# Fitting a minibinder to the potassium binding protein Kbp

The surface we looked at was mostly helical: a stretch near the N-terminus of the target, together with nearby loops and a little strand. The target was Kbp, a potassium binding protein from a Vulcanimicrobiota bacterium, possibly just one domain of it.

Target sequence: MSMFDFVKTAGDALSSAIQSIGEESLKHKLEGSGLELRDLALKVDGDKVKIYAVVPDHETREKAILMVGNTPGVASVEDAIKVRPPAGAPEPAEQPKPSKFYTVESGDTLSAIAQKFYGDANQYMKIFEANRPMLSDPNVINPGQQLRIP

Our starting binder, 72 residues long: SFSEEEQRQMEEFRRKYLEEFRRVKNIEELEQFLRRVFRKNNYSFRVDMKVLKEFAKEFKRRLEEAERRRRQ

The two are predicted to dock like this:
């Protein structure tokens, strides 16, 4: 093997290792989340992430996308998630409507966001639950986070 | 671009592992080092991946330098 071939092969191995490290990190984060995700796999390409999984409902799909997409350094998420309701579950009569999304601004609280979207600050827990487990504490949100507004 | 806090975290990350990185001798050891270091850090995906890429890039430079010296 020539020296040029050795250096080029080493570069390919390093690139593959870095991608694998990123994929394992995001997979571990999702596996620890408590979301029901079957056949979970991720493909990381720079700052772009593609998610493969089978989930029981659309809410779980959106929560998984938010967990990955709100990871700092992830610029985009490509969704390859399939929704498969549990065996025997009735098929929904209607397609679920897409959630509204809001990007957190400096100084925001969930109560203030609830006031803005619902006219009722007391409904902040509705927003928290729609973004759990990405959010773990209803009093902690960060500027730049994208939230589902149910 | 990286915030001031992210830049501080990257500098702390680099400083913490610089001596261990210097002892890495080959590609297999580099991969083990990168995996171990990333697993032990919980700054952020963005910060951690940036520093890992910097370590890998610097190691590649070391290999290229060593090969240039062998040719001379």
């Amino acid at each position: 093997m020539s020296m040029f071939d050795f250096v080029k092969t080493a570069g390919d191995a390093l690139s593959s290792a870095i991608q694998s490290i990123g994929e394992e990190s995001l997979k571990h984060k999702l596996e620890g989340s408590g979301l029901e995700l079957r056949d979970l796999a991720l493909k990381v390409d720079g700052d772009k992430v593609k998610i493969y999984a089978v989930v029981p409902d659309h809410e779980t799909r959106e929560k998984a996308i938010l967990m990955v997409g709100n990871t700092p350094g992830v610029a985009s998420v490509e969704d390859a998630i399939k929704v498969r309701p549990p065996a025997g579950a009735p098929e929904p009569a209607e397609q679920p409507k897409p959630s509204k999304f809001y990007t957190v601004e400096s100084g925001d609280t969930l109560s203030a966001i609830a006031q803005k979207f619902y006219g009722d600050a007391n409904q902040y827990m509705k927003i928290f639950e729609a973004n759990r487990p990405m959010l773990s504490d209803p009093n902690v949100i960060n500027p730049g986070q994208q939230l589902r507004i149910p | 671009s990286f915030s001031e806090e992210e830049q501080r975290q990257m500098e702390e990350f680099r400083r913490k592992y610089l001596e261990e990185f210097r002892r890495v001798k080959n590609i297999e050891e580099l991969e083990q080092f990168l995996r171990r270091v990333f697993r032990k850090n919980n700054y952020s995906f963005r910060v951690d991946m940036k520093v890992l890429k910097e370590f890998a890039k610097e190691f590649k430079r070391r290999l290229e330098e060593a090969e240039r010296r062998r040719r001379q």

Every structure and verdict here came from prediction, and none from the bench. Each round edited the binder and compared the result with the best design so far.

## 1. F45L/A56F

We began in the binder's third helix with F45L/A56F, which ranked worse. One side chain shrank and the other grew, but neither this variant nor the start had a reliable placement on the target, so contacts could not explain the result.

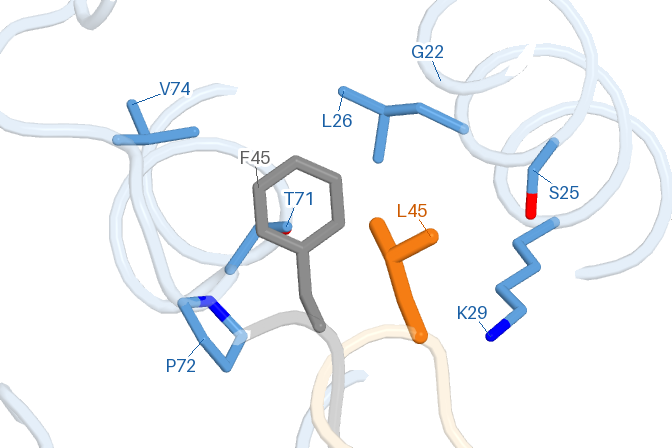
F45L near target G22, L26 and V74, with the old side chain gray, the new one orange and target residues blue. In every panel, a dashed line is a polar contact in that particular model; a bond that most other predictions lack is treated as absent in the text.

## 2. R35N/E67L

R35N/E67L was disfavored by the calculation. It removed a positive charge from helix 2 and a negative one from helix 3, and the binding mode remained uncertain.

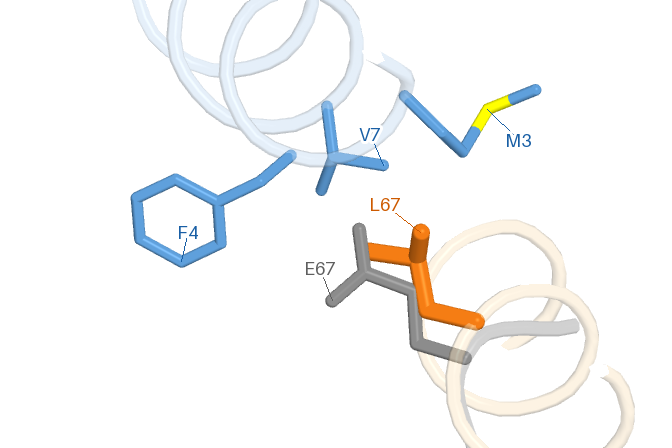
E67L, superposed, beside target M3, F4 and V7.

## 3. R46E/R71V

Next came R46E/R71V, predicted to be harmful. Two helix 3 arginines gave way to an acid and a small branched residue, again with no dependable interface to inspect.

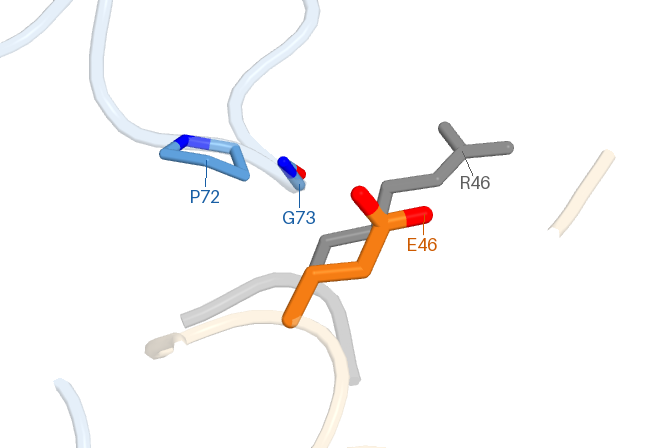
R46E beside target P72 and G73.

## 4. R35L/L52Y

R35L/L52Y ranked worse than the start. Leucine in helix 2 and an aromatic ring in helix 3 left the binder without a convincing position, and we kept the original sequence.

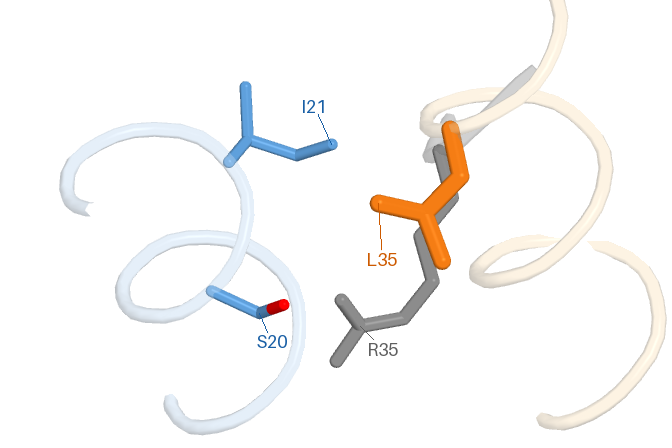
R35L, superposed, near target S20 and I21.

## 5. L30F/A56G

L30F/A56G was predicted to improve binding greatly and became the best design so far. The binder now had a well-defined place on the target. F30, in helix 2, rested against target L14 and I21, while G56, in helix 3, only grazed target L14 and I18.

The ring may have supplied hydrophobic packing, and glycine may have let the helix approach more closely. That would fit the poorer showing of phenylalanine at 56, though neither edit was tested alone.

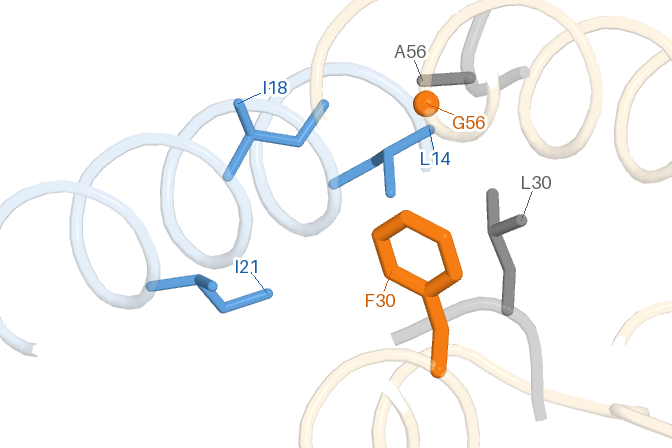
L30F/A56G facing target L14, I18 and I21.

## 6. N42D/F45L

N42D/F45L ranked far worse, and the placement became uncertain. The binder's loop residue N42 had only brushed target K29, whereas F45 had nestled among target S25, L26, K29, T71 and V74. Leucine plausibly filled that space less well.

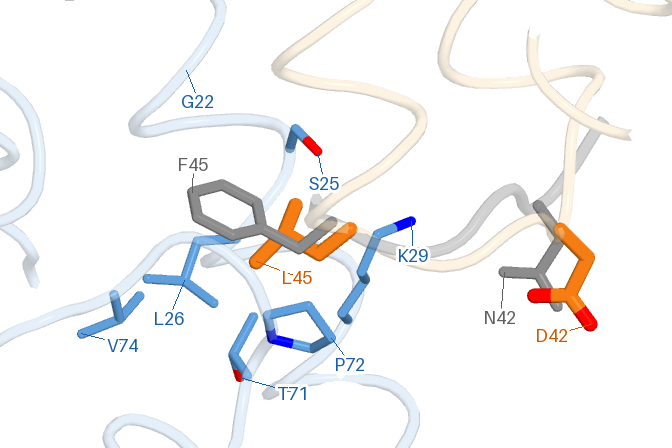
N42D/F45L, superposed, near target L26, K29 and V74.

## 7. R46Y/R68Y

The calculation strongly disfavored R46Y/R68Y, which had no reliable binding mode. Binder R46 had lain along target P72 and G73, while R68 had scarcely reached target M3. The hydrogen bond from R46 to P72 joined two backbones, which tyrosine could also do, so it offered no clear explanation.

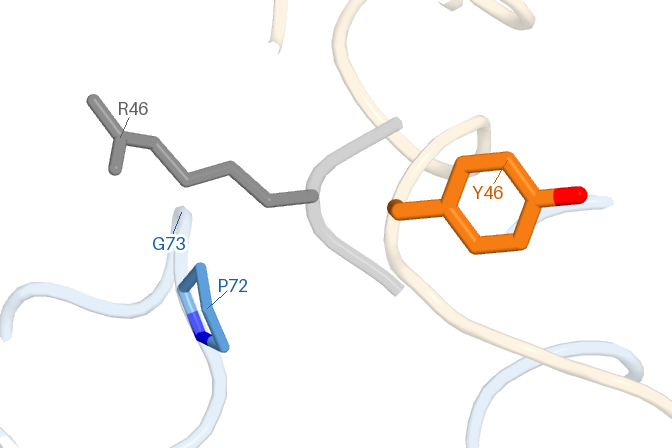
R46Y, superposed, beside target P72 and G73.

## 8. L34V/F45Y

L34V/F45Y was predicted to be very harmful. The binder shifted. Its V34 kept the leucine's contact with target I21 and added I18, but Y45 left the phenylalanine's site for target G22 and V44, with a backbone hydrogen bond to P72.

Elsewhere, binder F30 gained target I18, I27 lost target A13, and R35 lost its hydrogen bonds to target S20. Perhaps the original site could not accommodate the added hydroxyl.

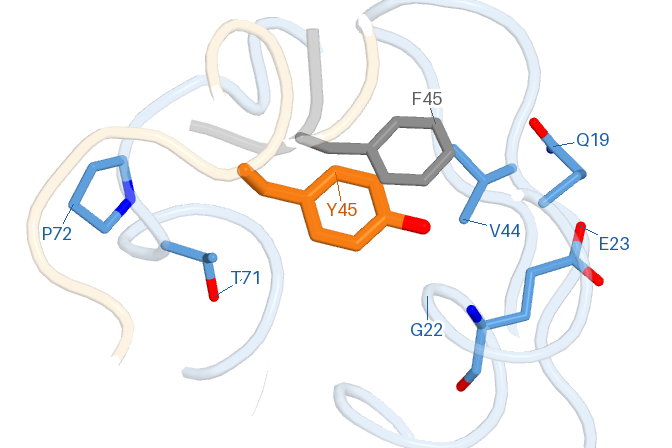
F45Y, superposed, near target G22, V44 and P72.

## 9. F45Q/R71Q

With F45Q/R71Q the design ranked much worse and could no longer be placed with confidence. A polar amide probably made a poor substitute for the ring against target L26 and V74. Binder R71 had also packed against target M3, so either change could have mattered.

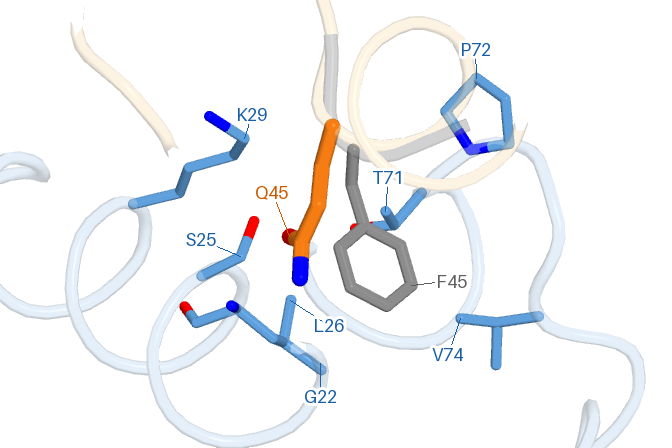
F45Q, superposed, near target L26, T71 and V74.

## 10. R35N/E67F

R35N/E67F was predicted to impair binding severely, leaving no clear interface. Binder R35 had hydrogen-bonded to target S20 and lain across I21 and E24, a span that asparagine was probably too short to cover. Binder E67 had rested on target F6, but offering a ring there did not rescue the pair.

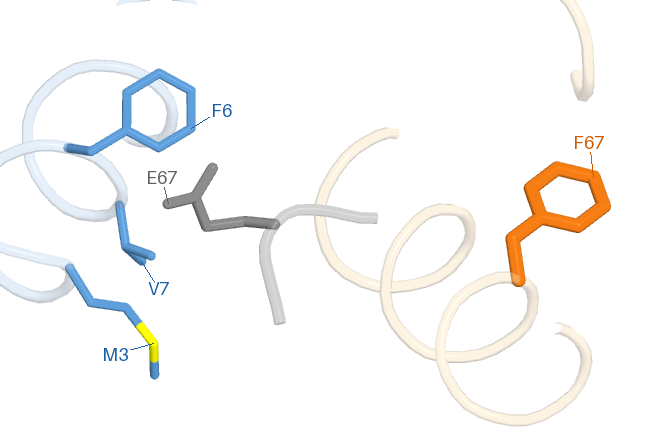
E67F, superposed, beside target M3, F6 and V7.

## 11. D48M/F59L

D48M/F59L, both in helix 3, ranked better and was carried forward. Binder D48 had formed a hydrogen bond with target S25 and a salt bridge with K29; methionine simply packed against S25. L59 made no consistent contact, although F59 had touched target L14.

Around them, binder I27 gained target A10 and F45 gained G22. Binder F30 and L34 lost target I21, and R35 lost its bond to the S20 backbone. The contacts did not readily explain the gain, but the polar bonds of D48 were evidently dispensable here.

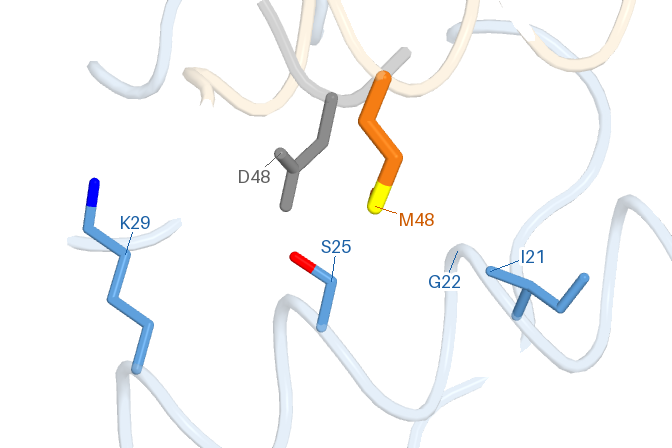
D48M near target G22, S25 and K29.

## 12. E31A/R35K

E31A/R35K was heavily disfavored, and the binding mode became doubtful. Binder E31 had covered target A17 and I21, which alanine would struggle to reach. R35 had been hydrogen-bonding to target S20, packing on I21 and forming a salt bridge with E24. Lysine kept the charge but lacked arginine's broad hydrogen-bonding head.

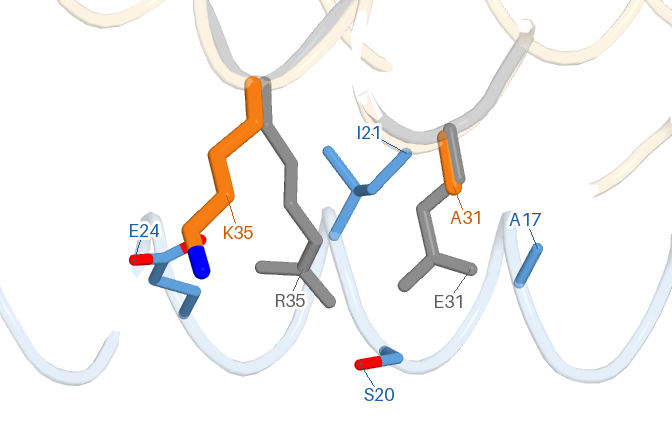
E31A/R35K, superposed, facing target A17, S20, I21 and E24.

## 13. I27F/F45L

I27F/F45L ranked far below the best design so far and had no trustworthy placement. Binder I27, in helix 2, had fitted against target A10, A13 and L14, where a ring may have been too bulky. Leucine also again replaced the ring at 45, which had lain between target G22 and L26 and the T71–V74 loop.

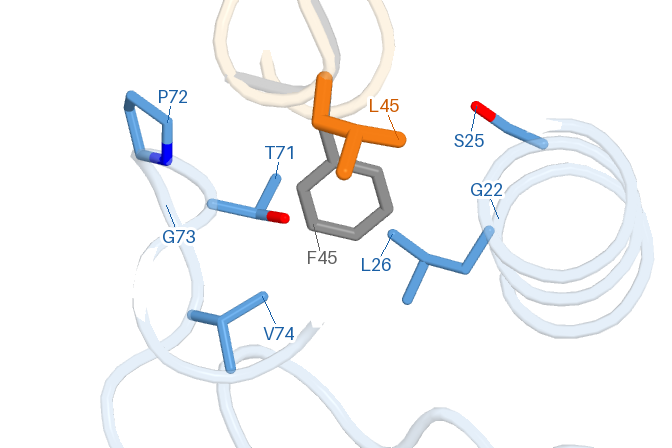
F45L, superposed, among target G22, L26, G73 and V74.

## 14. I27V/F30R

The prediction for I27V/F30R was strongly harmful, with no settled interface. Both binder positions had pressed on target L14. Valine offered less surface and arginine brought a charge, so this hydrophobic patch was probably less well covered.

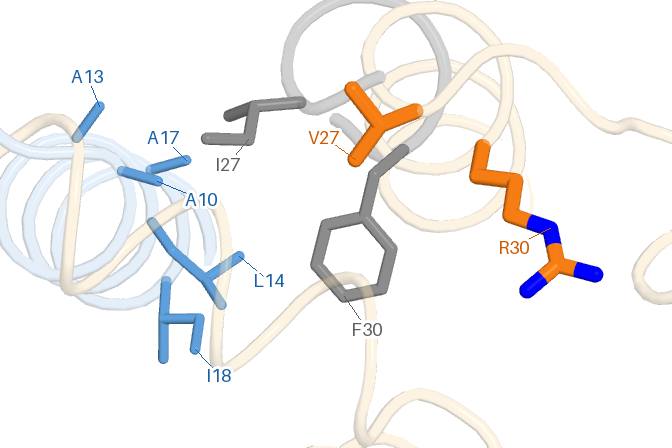
I27V/F30R, superposed, near target A10, A13 and L14.

## 15. R35K/L52I

R35K/L52I ranked far worse. Mild as both swaps looked, the binder's position became uncertain. Lysine may again have failed to engage target S20 and E24 together. Binder L52 had packed against target I18 and I21, and isoleucine's branch next to the backbone may have fitted awkwardly.

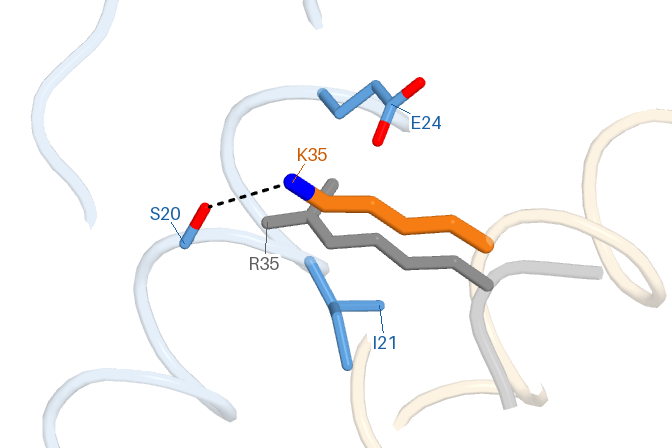
R35K facing target S20, I21 and E24.

## 16. R35Y/M48H

R35Y/M48H was predicted to impair binding markedly, and no reliable placement emerged. Tyrosine could not keep the salt bridge to target E24, while histidine put a polar ring where the binder's flexible methionine had touched target S25.

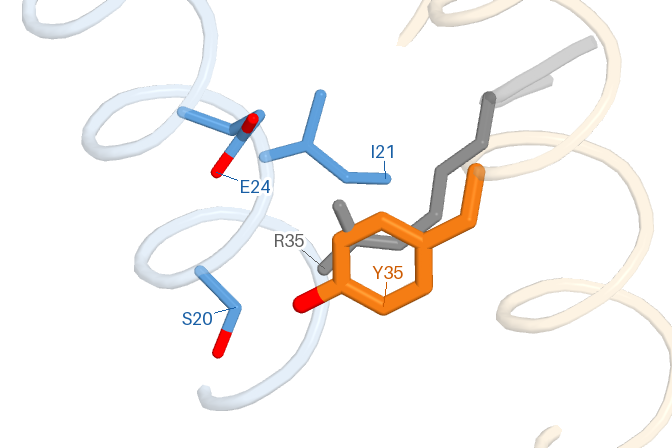
R35Y beside target S20, I21 and E24.

## 17. I27W/R46Q

The calculation sharply disfavored I27W/R46Q and could not position it confidently. Like phenylalanine, tryptophan may have crowded target A10, A13 and L14. Glutamine also shortened the binder side chain that had lain along target P72 and G73.

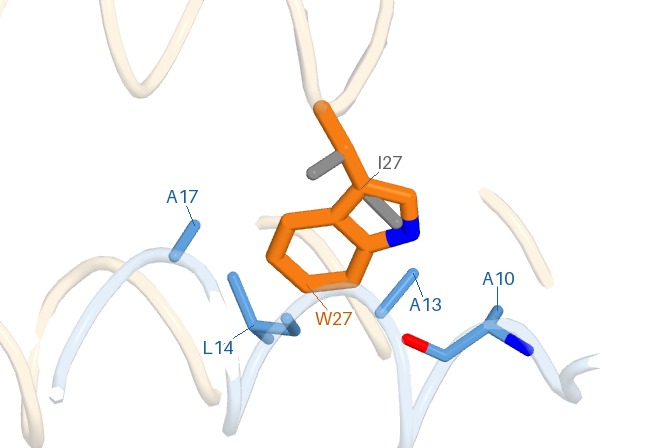
I27W, superposed, near target A10, A13, L14 and A17.

## 18. R35E/K60E

R35E/K60E ranked much worse, with an ill-defined binding mode. Reversing the charge at binder position 35 probably turned attraction to target E24 into repulsion. K60, in helix 3, had made only glancing contact with target L14, an unpromising neighbor for an acid.

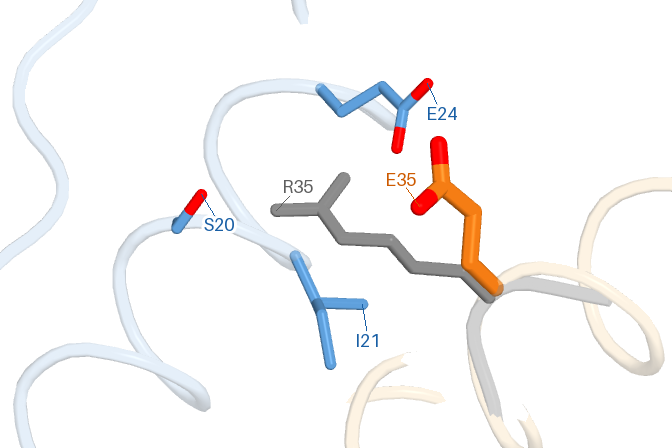
R35E, superposed, facing target S20, I21 and E24.

## 19. L52A/K60L

L52A/K60L was predicted to be helpful, and we kept it. Binder A52 retained target I18 but gave up I21. Where lysine had skimmed target L14, L60 packed against A10, G11 and L14.

Binder L34 regained target I21, M49 reached I18 and L63 reached F6, while I27 lost A10. Leucine likely suited the nonpolar patch, and the smaller alanine may have let the helices settle, though the two effects could not be separated.

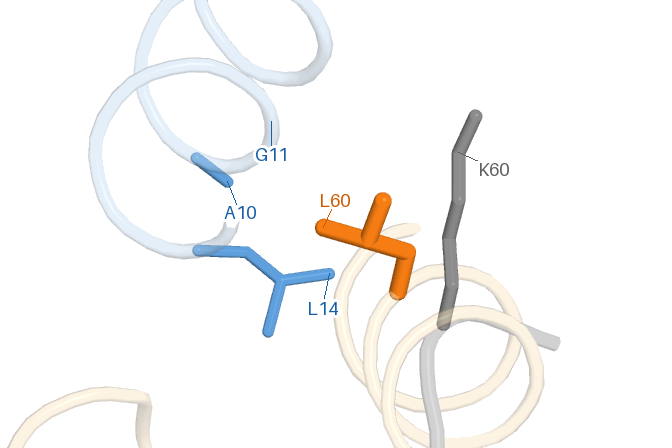
K60L against target A10, G11 and L14.

## What the predictions favored

The design from round 19 was the best overall and ranked far better than the start. It carried L30F/D48M/L52A/A56G/F59L/K60L and had a confidently predicted interface.

Its sequence: SFSEEEQRQMEEFRRKYLEEFRRVKNIEEFEQFLRRVFRKNNYSFRVMMKVAKEFGKELLRRLEEAERRRRQ

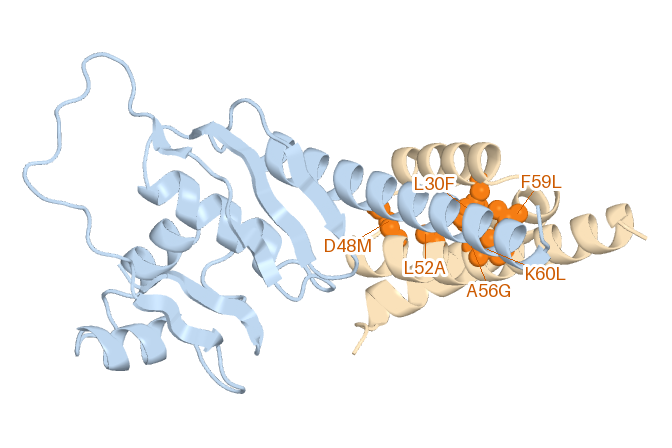
The final complex, with the target pale blue, the binder pale orange and side chains changed from the start as orange spheres.

Since edits came in pairs, the preferences at single positions were inferences. The predictions favored hydrophobic cover for the target's A10–I21 helical face, supplied by binder I27, F30, L34, F38, M49 and L60, with small residues at binder positions 52 and 56.

At one end of the interface, they favored phenylalanine at binder position 45, against target G22, L26, T71, G73 and V74, with binder R46 along P72 and G73. Nearby, they favored arginine at binder position 35 for target S20, I21 and E24, and binder R39 added another salt bridge to E24. At the other end, binder L63, E64, E67 and R71 covered target M3, F6 and V7.

The changes to avoid, by these calculations, were replacing binder F45 or R35, even with close relatives, resizing I27, and putting charge at positions 30 or 60 beside target L14.